# Side-chain edits in a minibinder against a bacterial YciI family protein

The target is a bacterial YciI family protein.

Target sequence: MFILISEYLKPVDEVDRFYAQHAAFLAKHYGSGRVLGSGRRNPPSGGIILAKGESRREIEEIFREDPFVMNDCARYSIFEFNPNPPPRRQPQLDDWLNAPVSGDEGGQSKGANDGDR

Starting binder sequence: HNKESEEEKEEKKKEIMQSAKDAQQAFIDEMKKNGESPKIIKYYEKFFKKAYNKSAKALDKLN

Folding the sequences together gives this model.
């Protein structure tokens, strides 16, 4: 499991010029199951992303295409960790961790967006 | 750094906003193709509209 922590390289007003493109980039990776969660840091000096992948290199290659990175608005620090088993089962996290990323296997991701359905 | 004309600044804004719109619309179209629920599609349409407007406002400060 990976945590990506970004630092903004430009003022927030300049970074936000690319916010809509960044939002679409993240939506793609949410849809594939790559990203579990994301948000702007508080204070707003950057962002945090929770992602899954096979290796650090895979995650690095994917997030080079982030519009914030491509437009020199942000840089990521990437931290890999192994989640500890929680004292209570966490079905949403376990199910997400064990699900394949859609589009990587060529199979249909029937459960990619089936939360309410 | 070349001093950009007002026309060059406006064209750059159009390119950034069009790229965002294209990416957002492609994502919405894929959800519809995959039979995603109208409730979830509506959620992302609202999210994308808010994100689009944030970028548009930030780009207006280029002038």
């Amino acid at each position: 499991m990976f945590i990506l922590i970004s630092e903004y390289l430009k003022p927030v007003d300049e970074v936000d010029r690319f916010y809509a493109q960044h939002a679409a980039f993240l939506a793609k990776h949410y849809g594939s199951g790559r990203v579990l969660g994301s948000g702007r840091r508080n204070p707003p000096s950057g962002g945090i992303i929770l992602a899954k992948g096979e290796s650090r290199r895979e995650i690095e290659e994917i997030f080079r295409e982030d519009p914030f990175v491509m437009n020199d608005c942000a840089r990521y620090s990437i931290f890999e960790f192994n989640p500890n088993p929680p004292p209570r089962r966490q079905p949403q996290l376990d199910d997400w961790l064990n699900a394949p990323v859609s589009g990587d296997e060529g199979g249909q991701s029937k459960g990619a967006n089936d939360g309410d359905r | 750094h070349n001093k950009e004309s007002e026309e060059e600044k406006e064209e750059k804004k159009k390119e950034i906003m069009q790229s965002a719109k294209d990416a957002q619309q492609a994502f919405i179209d894929e959800m519809k193709k995959n039979g995603e629920s109208p409730k979830i599609i509506k959620y992302y349409e609202k999210f994308f509209k808010k994100a689009y407007n944030k970028s548009a406002k930030a780009l207006d400060k280029l002038n």

Every structure and outcome described here reflects how a predictive model sees the interface, and none is a laboratory measurement.

## Mutant 1: S37E

The binder's Ser37 lies in the loop between its two helices and has no lasting contact with the target. The S37E variant is predicted to keep roughly the affinity of the parent sequence, the best design so far, and the edit is not retained.

Glu37 also stays clear of the target. A longer, negatively charged side chain probably makes little difference where it has no partner across the interface.

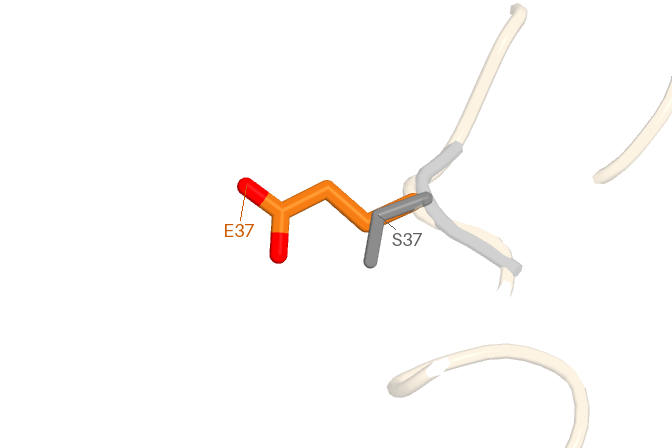
S37E, with the old binder laid onto the new pose, the old side chain gray and the new one orange; target residues, blue in the close-ups, are too distant to appear here. Dashes in these pictures mark polar contacts in a single prediction; some don't hold up in repeat predictions, and the text doesn't count them.

## Mutant 2: K54A

Lys54, in the binder's second helix, rests against the target's Asp16 and Tyr19, and also lies near the like charge of the target's Arg40. As a variant of the parent sequence, K54A is a weaker predicted binder, so the lysine stays.

Ala54 only grazes Asp16 and Tyr19. Lysine offers a long hydrocarbon stem that can lie against an aromatic ring and a positive tip that complements aspartate. Together these seem to be worth more than any relief from repulsion by Arg40.

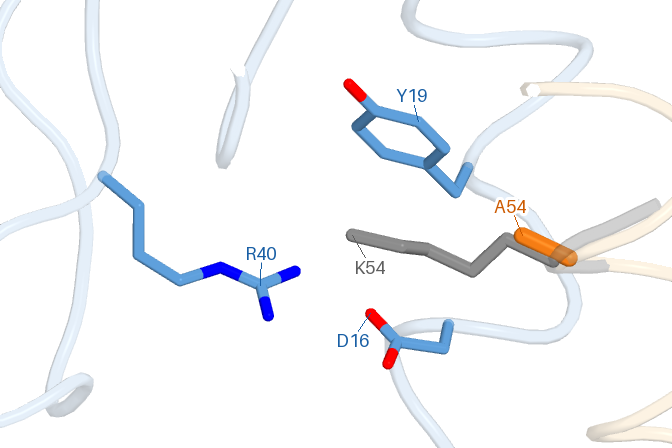
K54A, shown with the target's Asp16, Tyr19 and Arg40.

## Mutant 3: L59Y

Farther along the second helix, the binder's Leu59 lies against the target's Arg17. With L59Y, the modelled complex seems more loosely bound, and the edit is dropped.

The mutant cannot be placed reliably on the target, so the contacts of Tyr59 are unknown. Leucine is well suited to the nonpolar part of an arginine side chain, and a longer, rigid ring may not fit the same space.

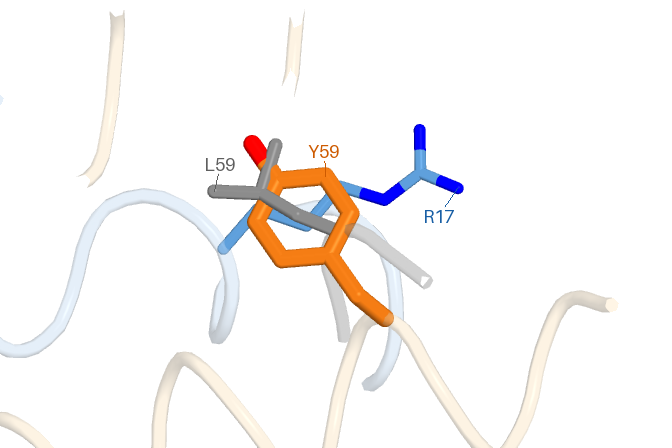
L59Y beside the target's Arg17.

## Mutant 4: A23W

The binder's Ala23, in the first helix, only brushes the target's Ala24. The A23W variant is expected to lose affinity for the target, and the parent sequence stands.

Trp23 reaches the target's Gln21, Ala24, Phe25 and Pro67, but the binder's Ala20 loses its contact with the target's Gln21. The large indole may wedge the helices apart, gaining surface locally while disturbing an existing fit. A wider set of contacts need not make a better interface.

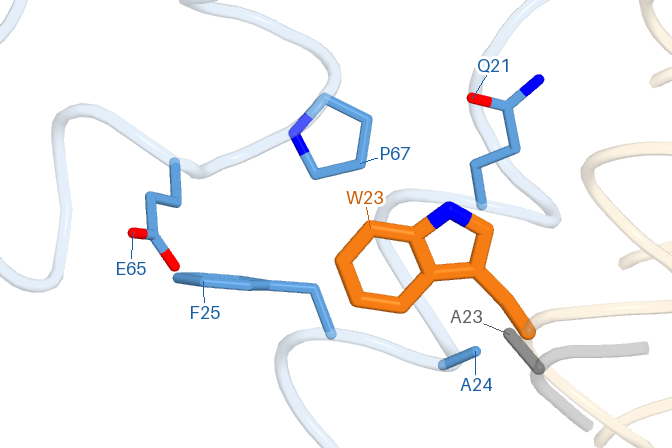
A23W among the target's Gln21, Ala24, Phe25, Glu65 and Pro67.

## Mutant 5: I40S and F47L

Both edits fall in the binder's second helix, where Ile40 makes no consistent target contact and Phe47 touches the target's Ala23. The double mutant is predicted to be about as effective a binder as the parent sequence, and neither edit is kept.

Neither Ser40 nor Leu47 engages the target. The contact between the phenyl ring and Ala23 thus appears to contribute little, although a paired change could conceal offsetting effects.

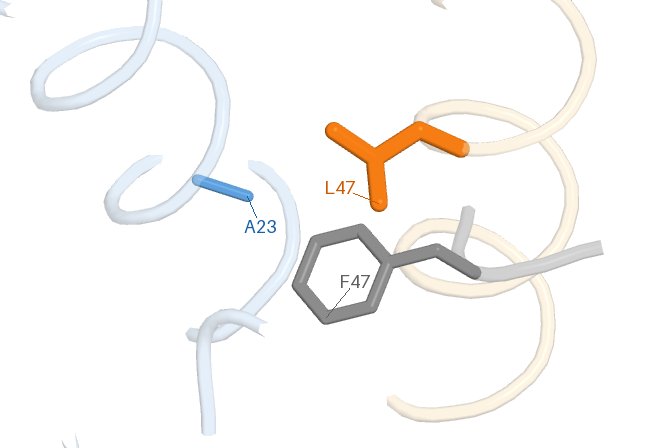
F47L near the target's Ala23.

## Mutant 6: A23Y

This edit returns to the binder's Ala23 and its faint contact with the target's Ala24. With A23Y, the complex seems less tightly bound in the prediction, so alanine remains.

No dependable binding arrangement emerges for the tyrosine mutant. Since tryptophan also fares poorly here, the simplest inference is that this part of the first helix lies too close to the target to accommodate a large ring comfortably.

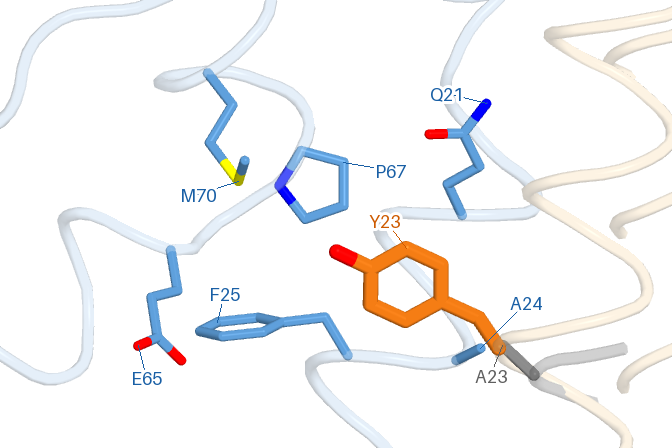
A23Y with the target's Gln21, Ala24, Phe25, Glu65, Pro67 and Met70.

## Mutant 7: F47M

The binder's Phe47, which meets the target's Ala23, is now changed on its own. The F47M variant is computed to keep about the same affinity as the parent sequence and is not adopted.

Met47 forms no persistent contact with the target. As with leucine, a nonaromatic hydrophobic side chain gives up the contact with Ala23 at no clear cost, which suggests that phenylalanine is only marginally involved.

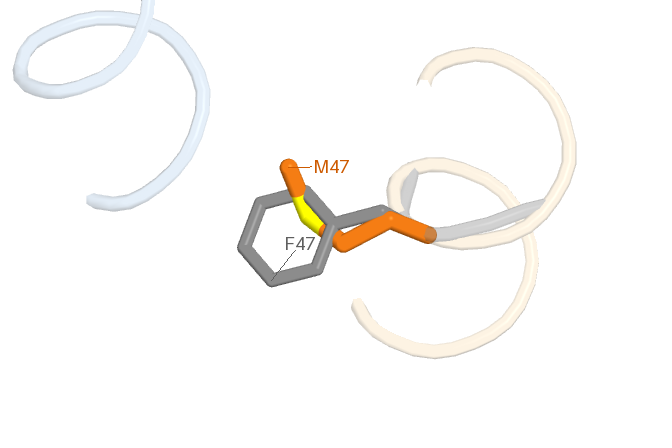
F47M, with the old binder superimposed on the new pose and no target residue near enough to draw.

## Mutant 8: F47W

Tryptophan is the next replacement for the binder's Phe47, whose partner is the target's Ala23. As a variant of the parent sequence, F47W is a stronger predicted binder, and it becomes the new parent.

Trp47 keeps the contact with Ala23 and extends to the target's Ala27 and Tyr30. These residues fall on successive turns along one face of a helix. The broad indole can probably cover this largely nonpolar strip in a way that phenylalanine, leucine and methionine cannot.

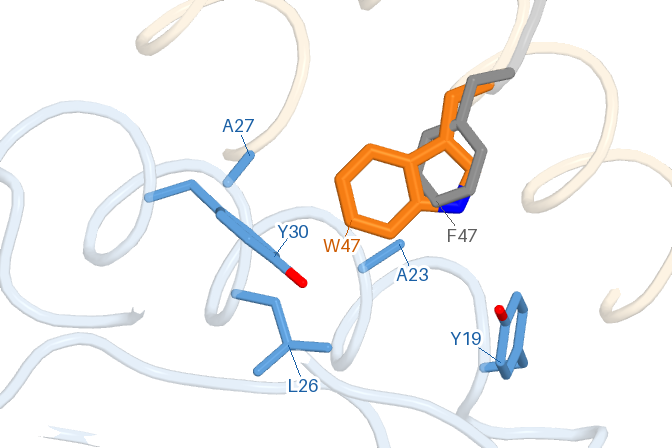
F47W with the target's Tyr19, Ala23, Leu26, Ala27 and Tyr30.

## Mutant 9: F27Y and A51R

In the binder's first helix, Phe27 contacts the target's Ala27 and Lys28. In its second, Ala51 sits against the target's Tyr19 and Ala20. With F27Y and A51R, the modelled complex seems far more loosely bound, and both edits are discarded.

The position of this mutant on the target is too uncertain to assign contacts. Arginine may crowd a close approach that suits alanine, or the tyrosine hydroxyl may be buried without a partner. The effects of the two edits cannot be separated.

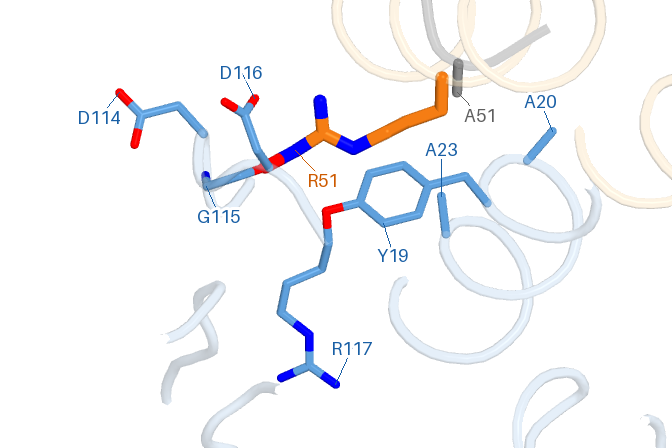
A51R with the target's Tyr19, Ala20, Ala23 and residues Asp114 to Arg117.

## Mutant 10: Y44W and F48V

These positions lie a turn apart on the binder's second helix. Tyr44 touches the target's Ala27, while Phe48 covers the target's Ala24 and Ala27. The Y44W/F48V variant is predicted to lose a great deal of affinity, leaving the parent sequence unchanged.

Again there is no trustworthy model of the bound state. Alanines present a low surface that large side chains can cover, so valine at 48 might leave a gap, while tryptophan at 44 might clash. Either edit, or both, could be responsible.

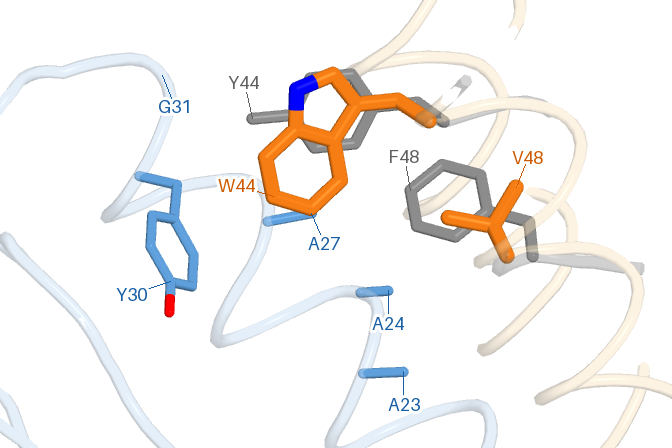
Y44W and F48V with the target's Ala23, Ala24, Ala27, Tyr30 and Gly31.

## Mutant 11: S19T and F27V

Both edits are in the binder's first helix. Ser19 is only in glancing contact with the target's Gln21, and Phe27 lies against the target's Ala27 and Lys28. This double mutant is a much stronger predicted binder than the parent sequence, and both edits are carried forward.

Thr19 makes fuller contact with Gln21, and Val27 settles against the target's Ala24 and Ala27. Threonine's extra methyl group may fill a small gap, and the compact valine may let the helices sit closer together. Neither edit is tested alone, so the gain belongs to the pair.

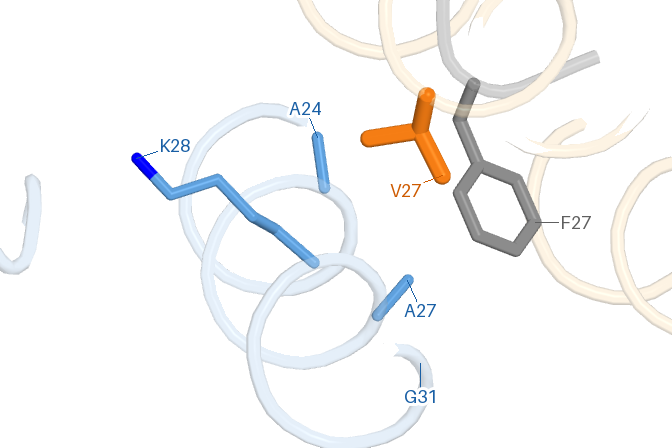
F27V with the target's Ala24, Ala27, Lys28 and Gly31.

## Mutant 12: N34K

Asn34, near the end of the binder's first helix, has no regular partner on the target. With N34K, the complex seems about as tightly bound in the model, and the parent sequence is retained.

Lys34 just reaches the target's Ser102. So light a touch from a flexible side chain at the edge of the interface probably adds little.

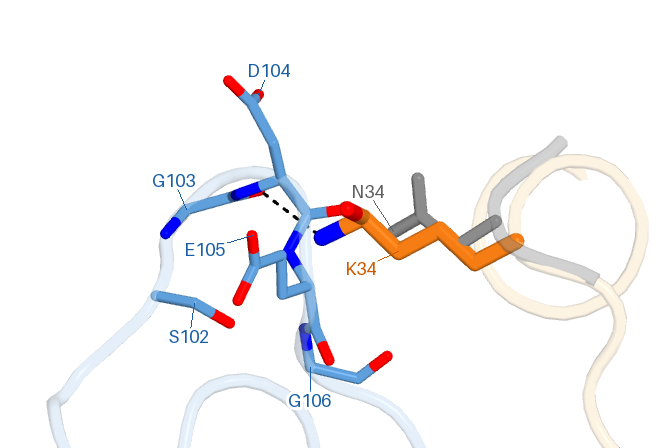
N34K near the target's segment from Ser102 to Gly106.

## Mutant 13: I16M

The binder's Ile16, in the first helix, leans on the target's Phe18 and forms a hydrogen bond to the target's Gln21 through its backbone. The I16M variant is expected to lose affinity and is set aside.

Met16 touches the target's Arg17 and Phe18, but the hydrogen bond disappears, as does the contact between the binder's Ala20 and Gln21. Because a side-chain edit removes a backbone interaction, the helix has probably shifted. Branched isoleucine may hold it in position better than flexible methionine does.

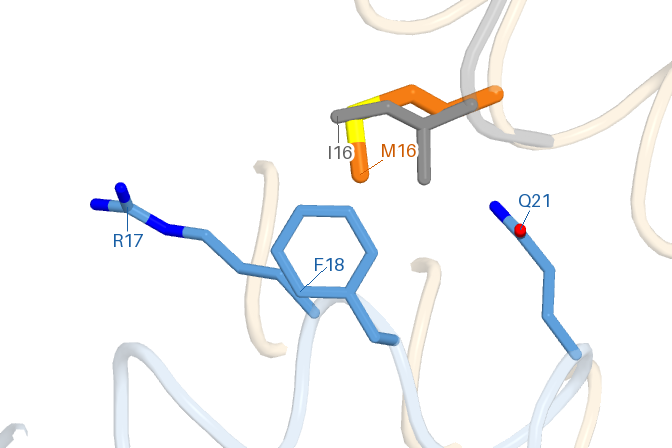
I16M with the target's Arg17, Phe18 and Gln21.

## Mutant 14: Y43E and W47F

In the binder's second helix, Tyr43 has no sustained target contact, whereas Trp47 now spans the target's Ala23, Leu26, Ala27 and Tyr30. Relative to the parent sequence, Y43E/W47F is a far weaker predicted binder, and neither edit is kept.

Glu43 remains out of contact, and Phe47 reaches only Ala23. Losing the indole's coverage is a likely cause, consistent with the isolated F47W edit. Y43E may contribute too, perhaps by changing the binder's own packing.

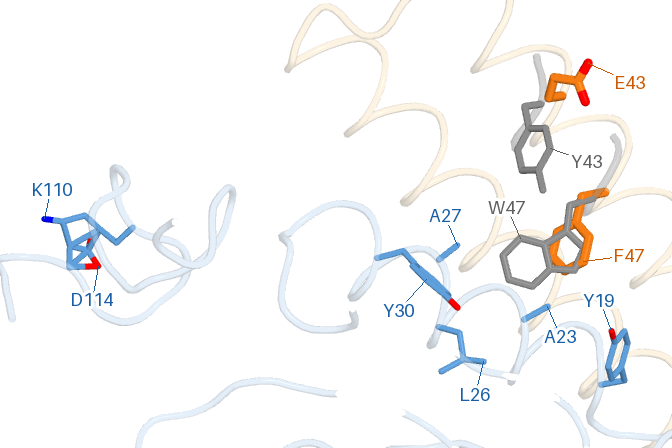
W47F and Y43E with the target's Tyr19, Ala23, Leu26, Ala27, Tyr30, Lys110 and Asp114.

## Mutant 15: T19K

The binder's Thr19 rests against the target's Gln21. With T19K, the predicted complex seems just about as tightly bound, so threonine stays.

Lys19 maintains the contact with Gln21. Its hydrocarbon stem can presumably stand in for threonine's methyl group, suggesting that this position does not depend on a particular shape or on the hydroxyl.

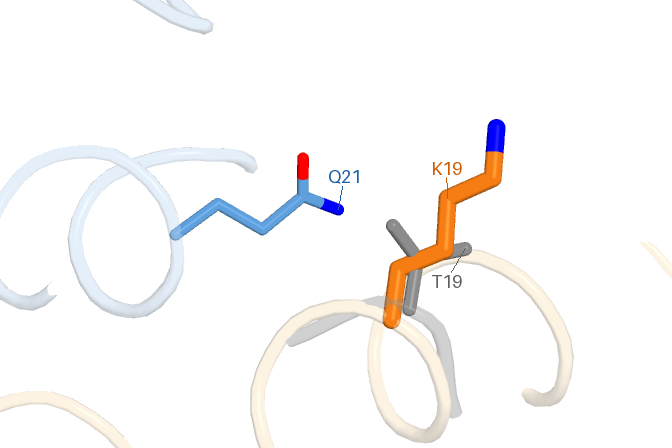
T19K beside the target's Gln21.

## Mutant 16: Y44F

The binder's Tyr44, in the second helix, contacts the target's Ala27. The Y44F variant is predicted to gain affinity for the target and replaces the parent sequence.

Phe44 touches both Ala27 and the target's Tyr30. The binder's Met31 also comes into contact with Ala27, while its Trp47 loses that contact. Removing the hydroxyl may spare the cost of burying a polar group and allow the neighboring hydrophobic side chains to settle more closely.

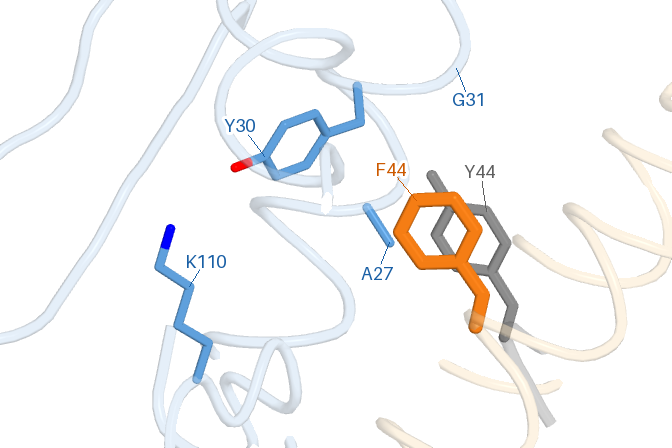
Y44F with the target's Ala27, Tyr30, Gly31 and Lys110.

## The final design and what the target favors

The best design combines S19T, F27V, Y44F and F47W. It is predicted to bind far better than the starting sequence, and its interface is modelled with confidence.

Final binder sequence: HNKESEEEKEEKKKEIMQTAKDAQQAVIDEMKKNGESPKIIKYFEKWFKKAYNKSAKALDKLN

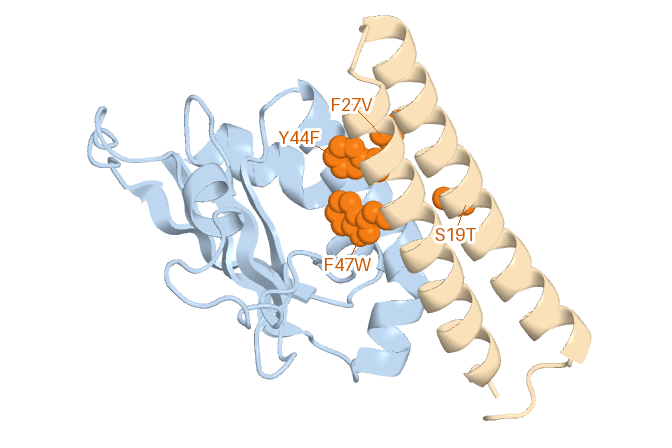
The final complex, with the target pale blue, the binder pale orange and the side chains that differ from the start as orange spheres.

The predictions favor hydrophobic coverage of the target's helical surface around Ala23, Ala24, Leu26, Ala27 and Tyr30. At binder position 47 the preferred residue is tryptophan, which in the final model also forms a hydrogen bond to the target's Tyr19. Phenylalanine is favored over tyrosine at 44, and the binder's Phe48, Met31 and Val27 complete the patch. The support for valine at 27 comes only in combination with threonine at 19, where lysine serves about equally well.

Toward the target's Asp16 to Gln21, the models favor keeping the binder's branched Ile16, long, positively charged Lys54 and aliphatic Leu59. The binder's small Ala20, Ala51 and Ala58 lie close to this stretch, and its Ser55 and Gln24 make hydrogen bonds to the target's backbone, though none of these is varied alone.

The predictions disfavor large aromatic rings at binder position 23, tyrosine at 59, methionine at 16 and alanine at 54. They strongly disfavor the pairs F27Y/A51R, Y44W/F48V and Y43E/W47F. Charged side chains at peripheral positions 34 and 37 bring no clear predicted benefit.